# Side-chain substitutions in a minibinder against ribosome-binding factor A

Target, ribosome-binding factor A: MSMRANRVGEQMKKELGDIISRKLKDPRIGFLTVTDVRVSGDLQIAKVYISVLGDEKKREEALKGLAKAKGFIRSEIGSRIRLRKTPEIEFEFDESIDYGNRIETLIHELHSEKPSE

Starting binder, 65 residues: SMTRMERLEAMNAEANEIYGFLSNLHRLAKEQGSPPGDVQIVKDLVDKIQAVQAEILRQMAEVAQ

Co-folded model of the target and the binder:
């Protein structure tokens, strides 16, 4: 069961990335990346972790767009992955990924470093 | 604790991860025909992390002398 759930999760990650990037036309979604998909052992629920470039307002708008598109996304997954029942999809932000802040931290650290001989 | 070279190597690994994500996002934005302003925002971030990568390598070369 867990091996199968892991395989389904990886396949869903690939397909969701494509669906969101190429099939959705909601301007509220903006730029987002699917960073992980974790499927429950009984394959009934898939938690989809996303990262969105921008501030909290942009993240909120992305969730609204994804919520509105949830039925379409689930239908597209069902046509691409051969399962008896397509998992219910729940979207969550990947709070561990803030690329803008990580870049600024690196810049600050590099300007603070002293060359050593 | 960590040497200067070890810190630079850790920063390099992080910068490479960030670059990989941002360069892929930039490619997707162009492929999707995203608004030019959005494409430019991502491009600016790619340029910024590339500058970080270059500076990390420059400092690593200084440490290695």
């Amino acid at each position: 069961m867990s091996m199968r759930a892991n395989r389904v999760g990886e396949q869903m990650k690939k397909e969701l990335g494509d669906i969101i990037s190429r099939k959705l036309k909601d301007p509220r979604i903006g730029f987002l990346t699917v960073t992980d998909v974790r499927v429950s052992g009984d394959l009934q629920i898939a938690k989809v972790y996303i990262s969105v470039l921008g501030d909290e307002k942009k993240r909120e708008e992305a969730l609204k767009g994804l919520a509105k598109a949830k039925g379409f996304i689930r239908s597209e997954i069902g046509s691409r992955i051969r399962l008896r029942k397509t998992p219910e999809i729940e979207f969550e932000f990947d709070e561990s990924i803030d690329y803008g802040n990580r870049i600024e931290t690196l810049i600050h650290e590099l300007h603070s470093e002293k060359p050593s001989e | 604790s960590m040497t200067r070279m070890e810190r630079l190597e850790a920063m390099n690994a992080e910068a490479n991860e960030i670059y990989g994500f941002l360069s892929n996002l930039h490619r997707l934005a162009k492929e999707q025909g995203s608004p030019p302003g959005d494409v430019q925002i991502v491009k600016d971030l790619v340029d910024k992390i590339q500058a970080v990568q270059a500076e990390i390598l420059r400092q690593m070369a200084e440490v290695a002398q």

The binder lays two helices across the target. Much of the site is a target helix carrying hydrophobic Tyr99, Ile103, Leu106, Ile107 and Leu110 alongside charged Arg102, Glu104 and Glu113. The site extends to the target's loop residue Phe31, strand residue Leu53 and helical Ser21.

All structures and binding effects here are computed, not measured, and may be mistaken. Each substitution is made on the best sequence so far, the working design, and compared with it.

## 1. I18W

With I18W, predicted affinity falls. Ile18, in the binder's first helix, rests against the target's Tyr99, Arg102 and Ile103. The tryptophan variant cannot be placed reliably, so its contacts are unknown, but the large indole may not fit where isoleucine does. Ile18 stays.

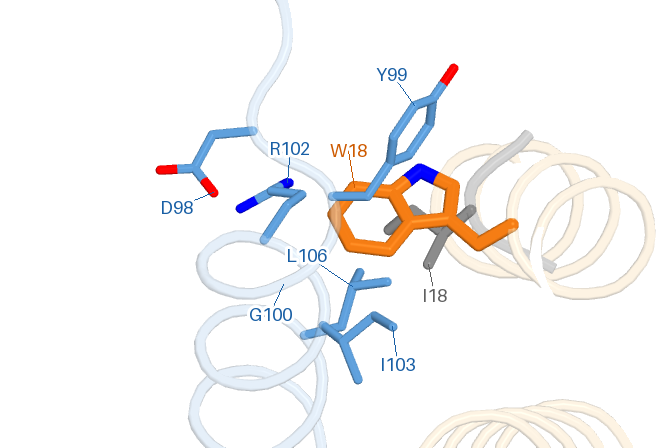
I18W near target Tyr99, Arg102 and Ile103, with the old side chain gray, the new one orange and target residues blue. Throughout, dashed lines are the polar contacts of just the one model drawn; only those that persist from model to model count as bonds in the text.

## 2. E62I

E62I leaves predicted affinity about the same. Glu62, in the binder's second helix, has no consistent partner, while isoleucine reaches the target's Pro115. Binder Asp38 also gains a salt bridge to target Lys58. These additions bring no evident benefit, and the substitution is dropped.

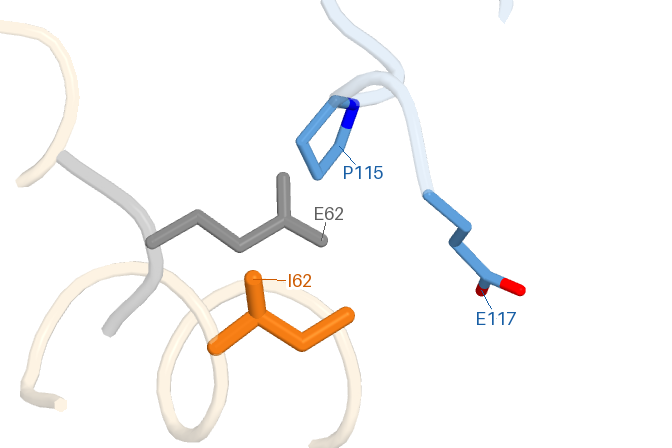
E62I beside target Pro115 and Glu117.

## 3. Q32T

Q32T lowers predicted affinity. Gln32, in the binder's first helix, touches the target's Ser21, and with threonine the binding arrangement becomes uncertain. A short, beta-branched residue may lack the reach or suit the helix less well. The working design keeps glutamine.

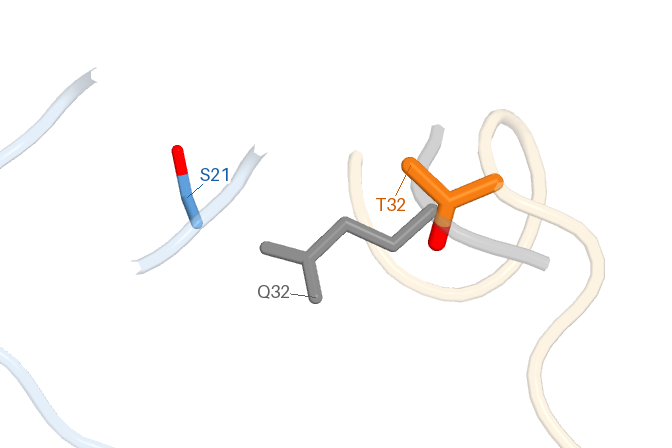
Q32T next to target Ser21.

## 4. R4W

After R4W, predicted affinity is essentially unchanged. Arg4, early in the binder's first helix, lies against target Pro115, whereas tryptophan only grazes Glu109, Leu110 and Glu113. Binder Arg7 picks up a salt bridge to target Glu109. The ring apparently buries too little surface to help, so Arg4 remains.

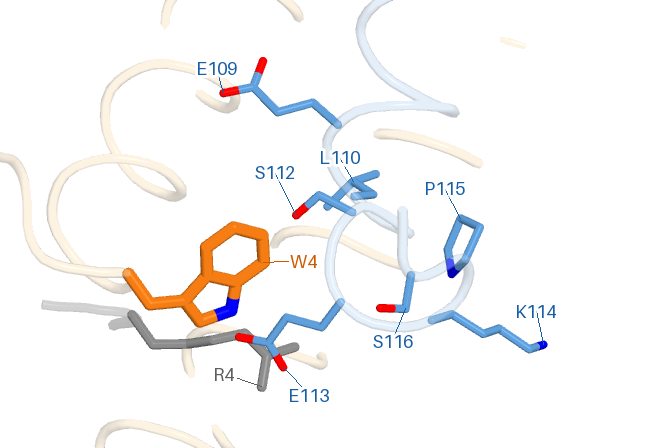
R4W with target Glu109, Leu110, Glu113 and Pro115.

## 5. E62N

E62N makes no appreciable difference to predicted affinity. Neither side chain holds a target contact from this second-helix position. Elsewhere, binder Asp38 gains a salt bridge to target Lys58, and binder Arg4 leaves target Pro115. Position 62 looks peripheral, and the starting sequence is still the working design.

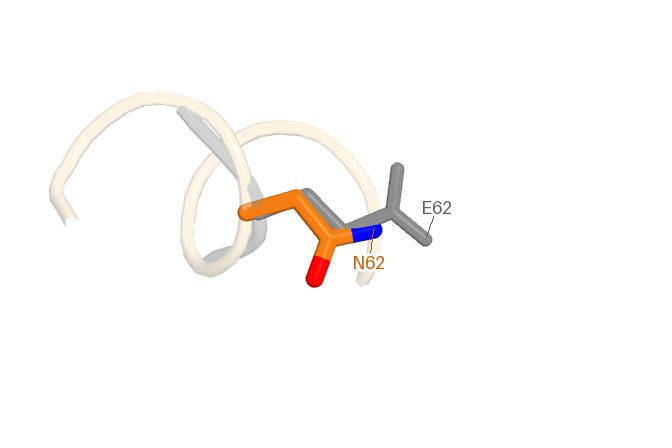
E62N, with the old binder overlaid on the new pose and no target residue close enough to draw.

## 6. D38N

Predicted affinity rises with D38N. In the binder's second helix, both aspartate and asparagine sit against the target's Phe31, so the contacts do not explain the gain. One possibility is that a neutral amide costs less to shield from water beside an aromatic ring than a carboxylate does. Asn38 joins the working design.

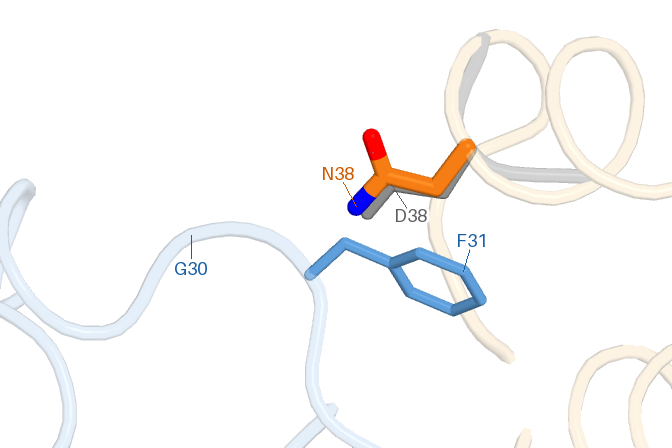
D38N near target Gly30 and Phe31, with the old binder overlaid on the new pose.

## 7. V52A

V52A holds predicted affinity roughly level. Valine in the binder's second helix meets target Leu106 and Ile107, while alanine just brushes Ile107 and Leu110. Binder Gln59 also loses its hydrogen bond to the target's Leu110 backbone. Those contacts seem dispensable here, but with nothing gained, Val52 stays.

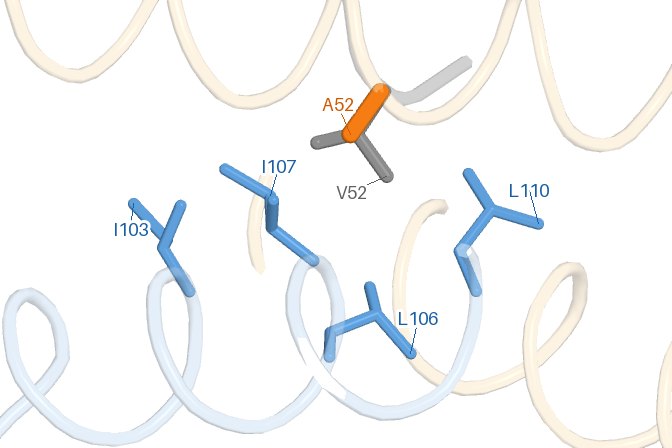
V52A facing target Ile103, Leu106, Ile107 and Leu110.

## 8. L25F

With L25F, predicted affinity rises sharply. In the working design, first-helix Leu25 touches the target's Thr33 and Leu53. Phenylalanine keeps these and adds Phe31, Leu32, Ser51 and Val52, while binder Phe21 now reaches target Ser51. The broad, flat ring probably covers this strand-and-loop surface more completely, burying more nonpolar area. Phe25 is carried forward alongside Asn38.

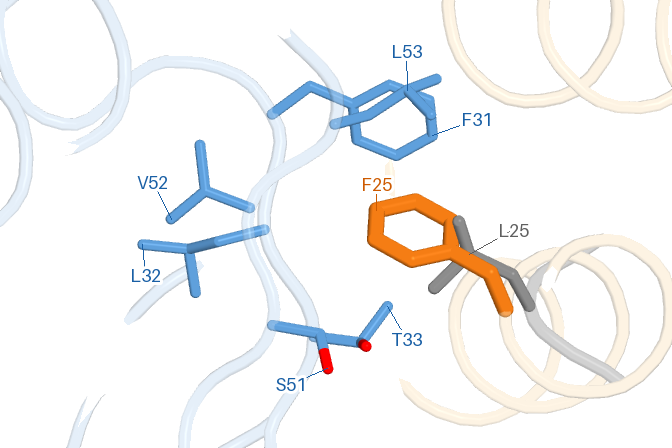
L25F among target Phe31, Leu32, Thr33, Ser51, Val52 and Leu53.

## 9. S34L

Predicted affinity hardly moves with S34L. Ser34, in the binder's connecting loop, skims target Ser21, Phe31 and Leu32, and leucine settles against Thr33. Binder Asn38 gains a hydrogen bond to the target's Gly30 backbone, and binder Ile41 meets target Phe31. However, binder Leu22, Ala29 and Val42 lose target Tyr99, Phe31 and Leu53, respectively. The gains and losses may cancel, and Ser34 is retained.

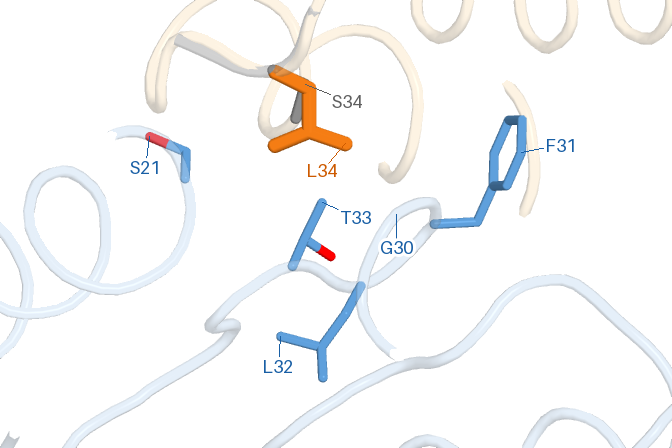
S34L near target Ser21, Phe31, Leu32 and Thr33.

## 10. I18F

I18F brings a steep fall in predicted affinity. The ring keeps isoleucine's contacts with target Arg102 and Ile103 but trades Tyr99 for Ile97 and Leu106. Farther away, binder Arg4 stops packing against target Glu113, and binder Gln59 loses its hydrogen bond to target Leu110. Together with I18W, this suggests that aromatic bulk here disturbs how the first helix sits. The substitution is discarded.

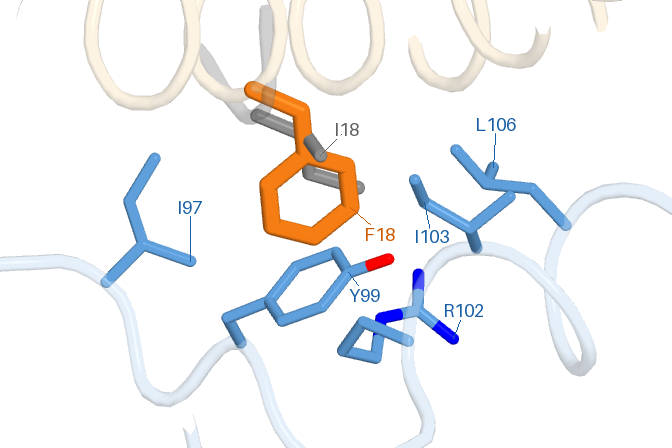
I18F with target Ile97, Tyr99, Arg102, Ile103 and Leu106.

## 11. F25Y

On making F25Y, predicted affinity falls a long way. Tyrosine hydrogen-bonds to the target backbone at Phe31, Leu32 and Leu53, but gives up phenylalanine's packing against Phe31 and Val52. Binder Ala29 and Val42 also lose target Phe31, although binder Ile41 gains it. The new bonds probably cannot repay the cost of burying a hydroxyl and rearranging the packing. Phe25 stays.

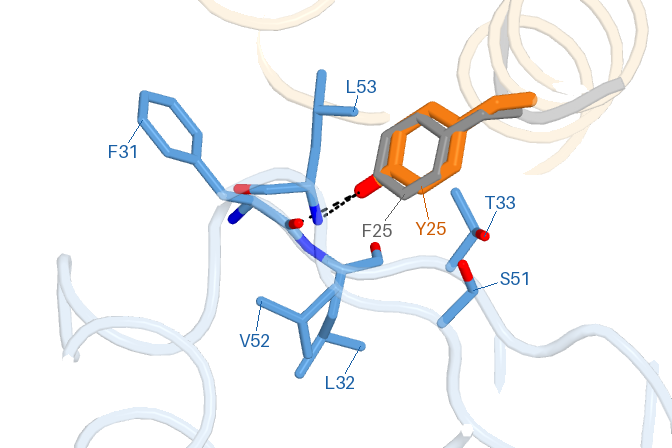
F25Y amid target Phe31, Leu32, Thr33, Ser51, Val52 and Leu53.

## 12. R7K

R7K gives about the same predicted affinity. From the binder's first helix, either side chain lies against target Glu113 and forms a salt bridge, so the two positive groups seem interchangeable. Binder Arg4's hydrogen bond to the Glu113 backbone and binder Met11's contact with that residue disappear without evident cost. Arg7 is kept.

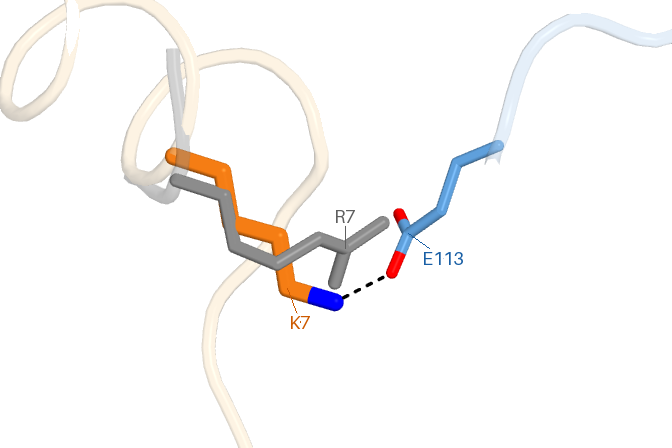
R7K opposite target Glu113.

## 13. I49V

With I49V, predicted affinity is steady. Both beta-branched residues reach the target's Ile103 from the binder's second helix, which suggests that isoleucine's extra carbon contributes little. The working design is unchanged.

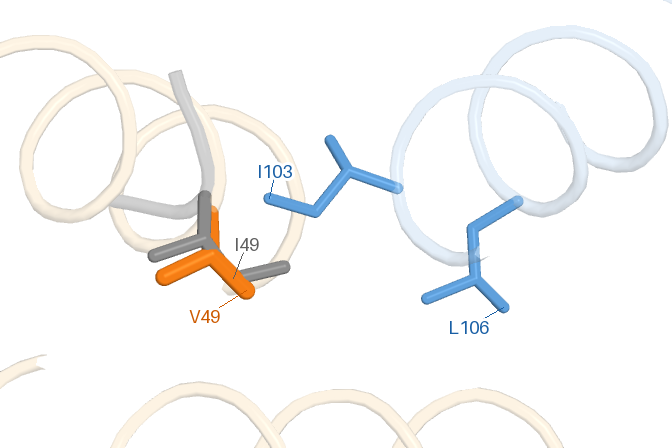
I49V beside target Ile103 and Leu106.

## 14. R4L

R4L has little effect on predicted affinity. Binder Arg4 now touches target Glu113 and Pro115 and hydrogen-bonds to the Glu113 backbone. Leucine retains only the packing against Glu113, which binder Met11 no longer touches. As with R4W, this end of the first helix appears tolerant, and arginine remains.

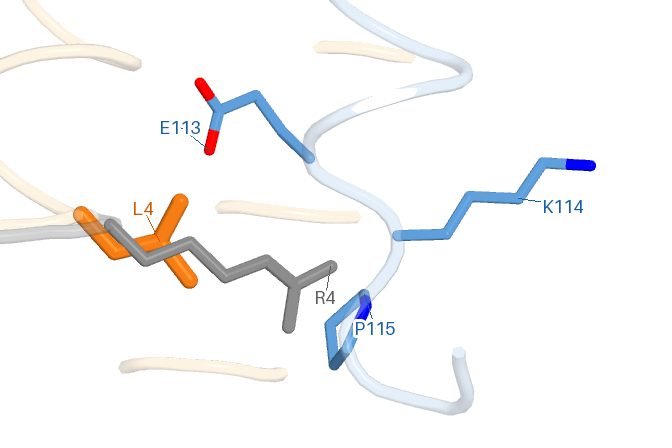
R4L near target Glu113, Lys114 and Pro115.

## 15. Q32T

Made on the current working design, Q32T lowers predicted affinity greatly. Binder Gln32 now lies against target Gly17 and Val34, hydrogen-bonds to the Val34 backbone, and bonds through its own backbone to target Ser21. Threonine merely touches Ser21, and binder Leu28 loses target Thr35. Glutamine has more to lose than in design 3, which may explain the larger fall. It stays.

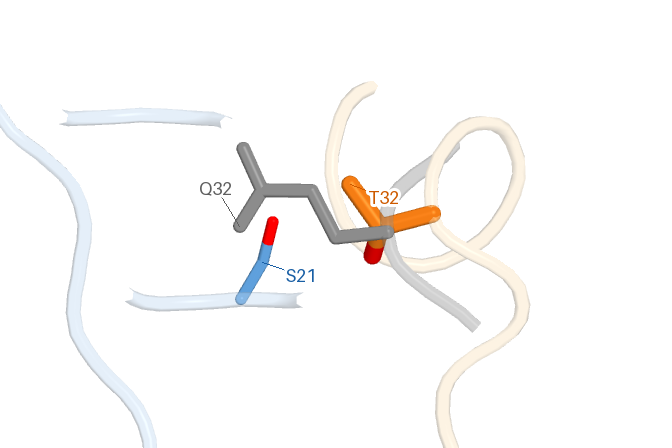
Q32T beside target Ser21, with the old binder overlaid on the new pose.

## 16. A15L

Predicted affinity falls heavily with A15L. Ala15, in the binder's first helix, scarcely reaches the target's Leu106. Leucine makes fuller contact, but binder Met11 loses target Glu113, and binder Val42 and Leu45 lose target Leu53. Such distant losses suggest that the larger side chain acts as a wedge and shifts the binder. Alanine is retained.

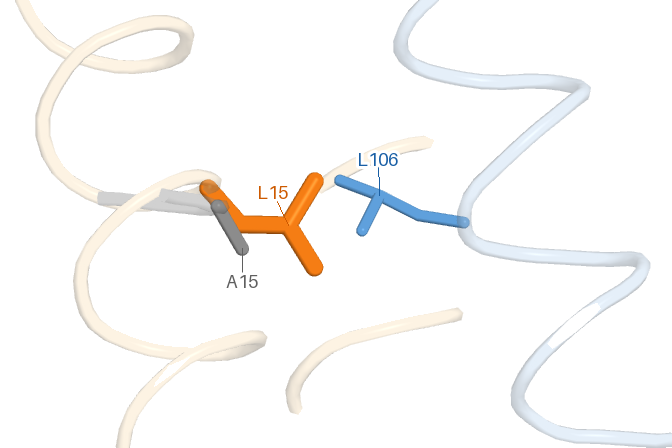
A15L facing target Leu106.

## What this target wants from a binder

The best design combines D38N and L25F, and its predicted affinity is far above that of the start, with a confidently modelled interface.

Final binder: SMTRMERLEAMNAEANEIYGFLSNFHRLAKEQGSPPGNVQIVKDLVDKIQAVQAEILRQMAEVAQ

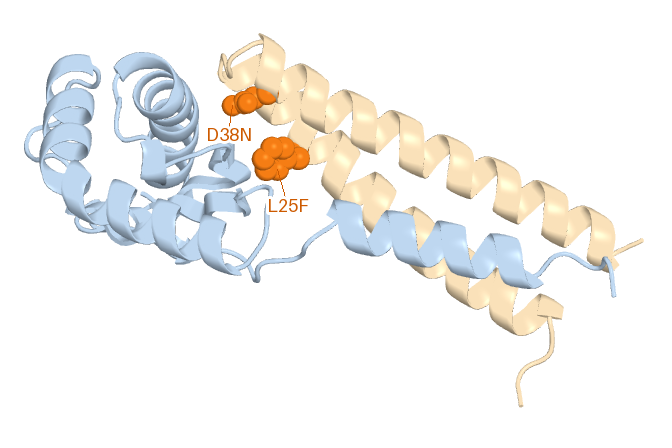
The final complex, with the target pale blue, the binder pale orange and the D38N and L25F side chains as orange spheres.

The predictions favor phenylalanine at binder position 25, spread over the target surface around Phe31 and Leu53, and a neutral amide over a carboxylate at 38. Nearby, they favor glutamine's long, hydrogen-bonding side chain at 32. Against the target helix, they prefer isoleucine at 18 and a small alanine at 15.

Binder positions 4, 7, 34, 49, 52 and 62 tolerate the substitutions tried without a predicted gain. The predictions argue against aromatics at 18, leucine at 15, threonine at 32 and a ring hydroxyl at 25, even where these offer new contacts.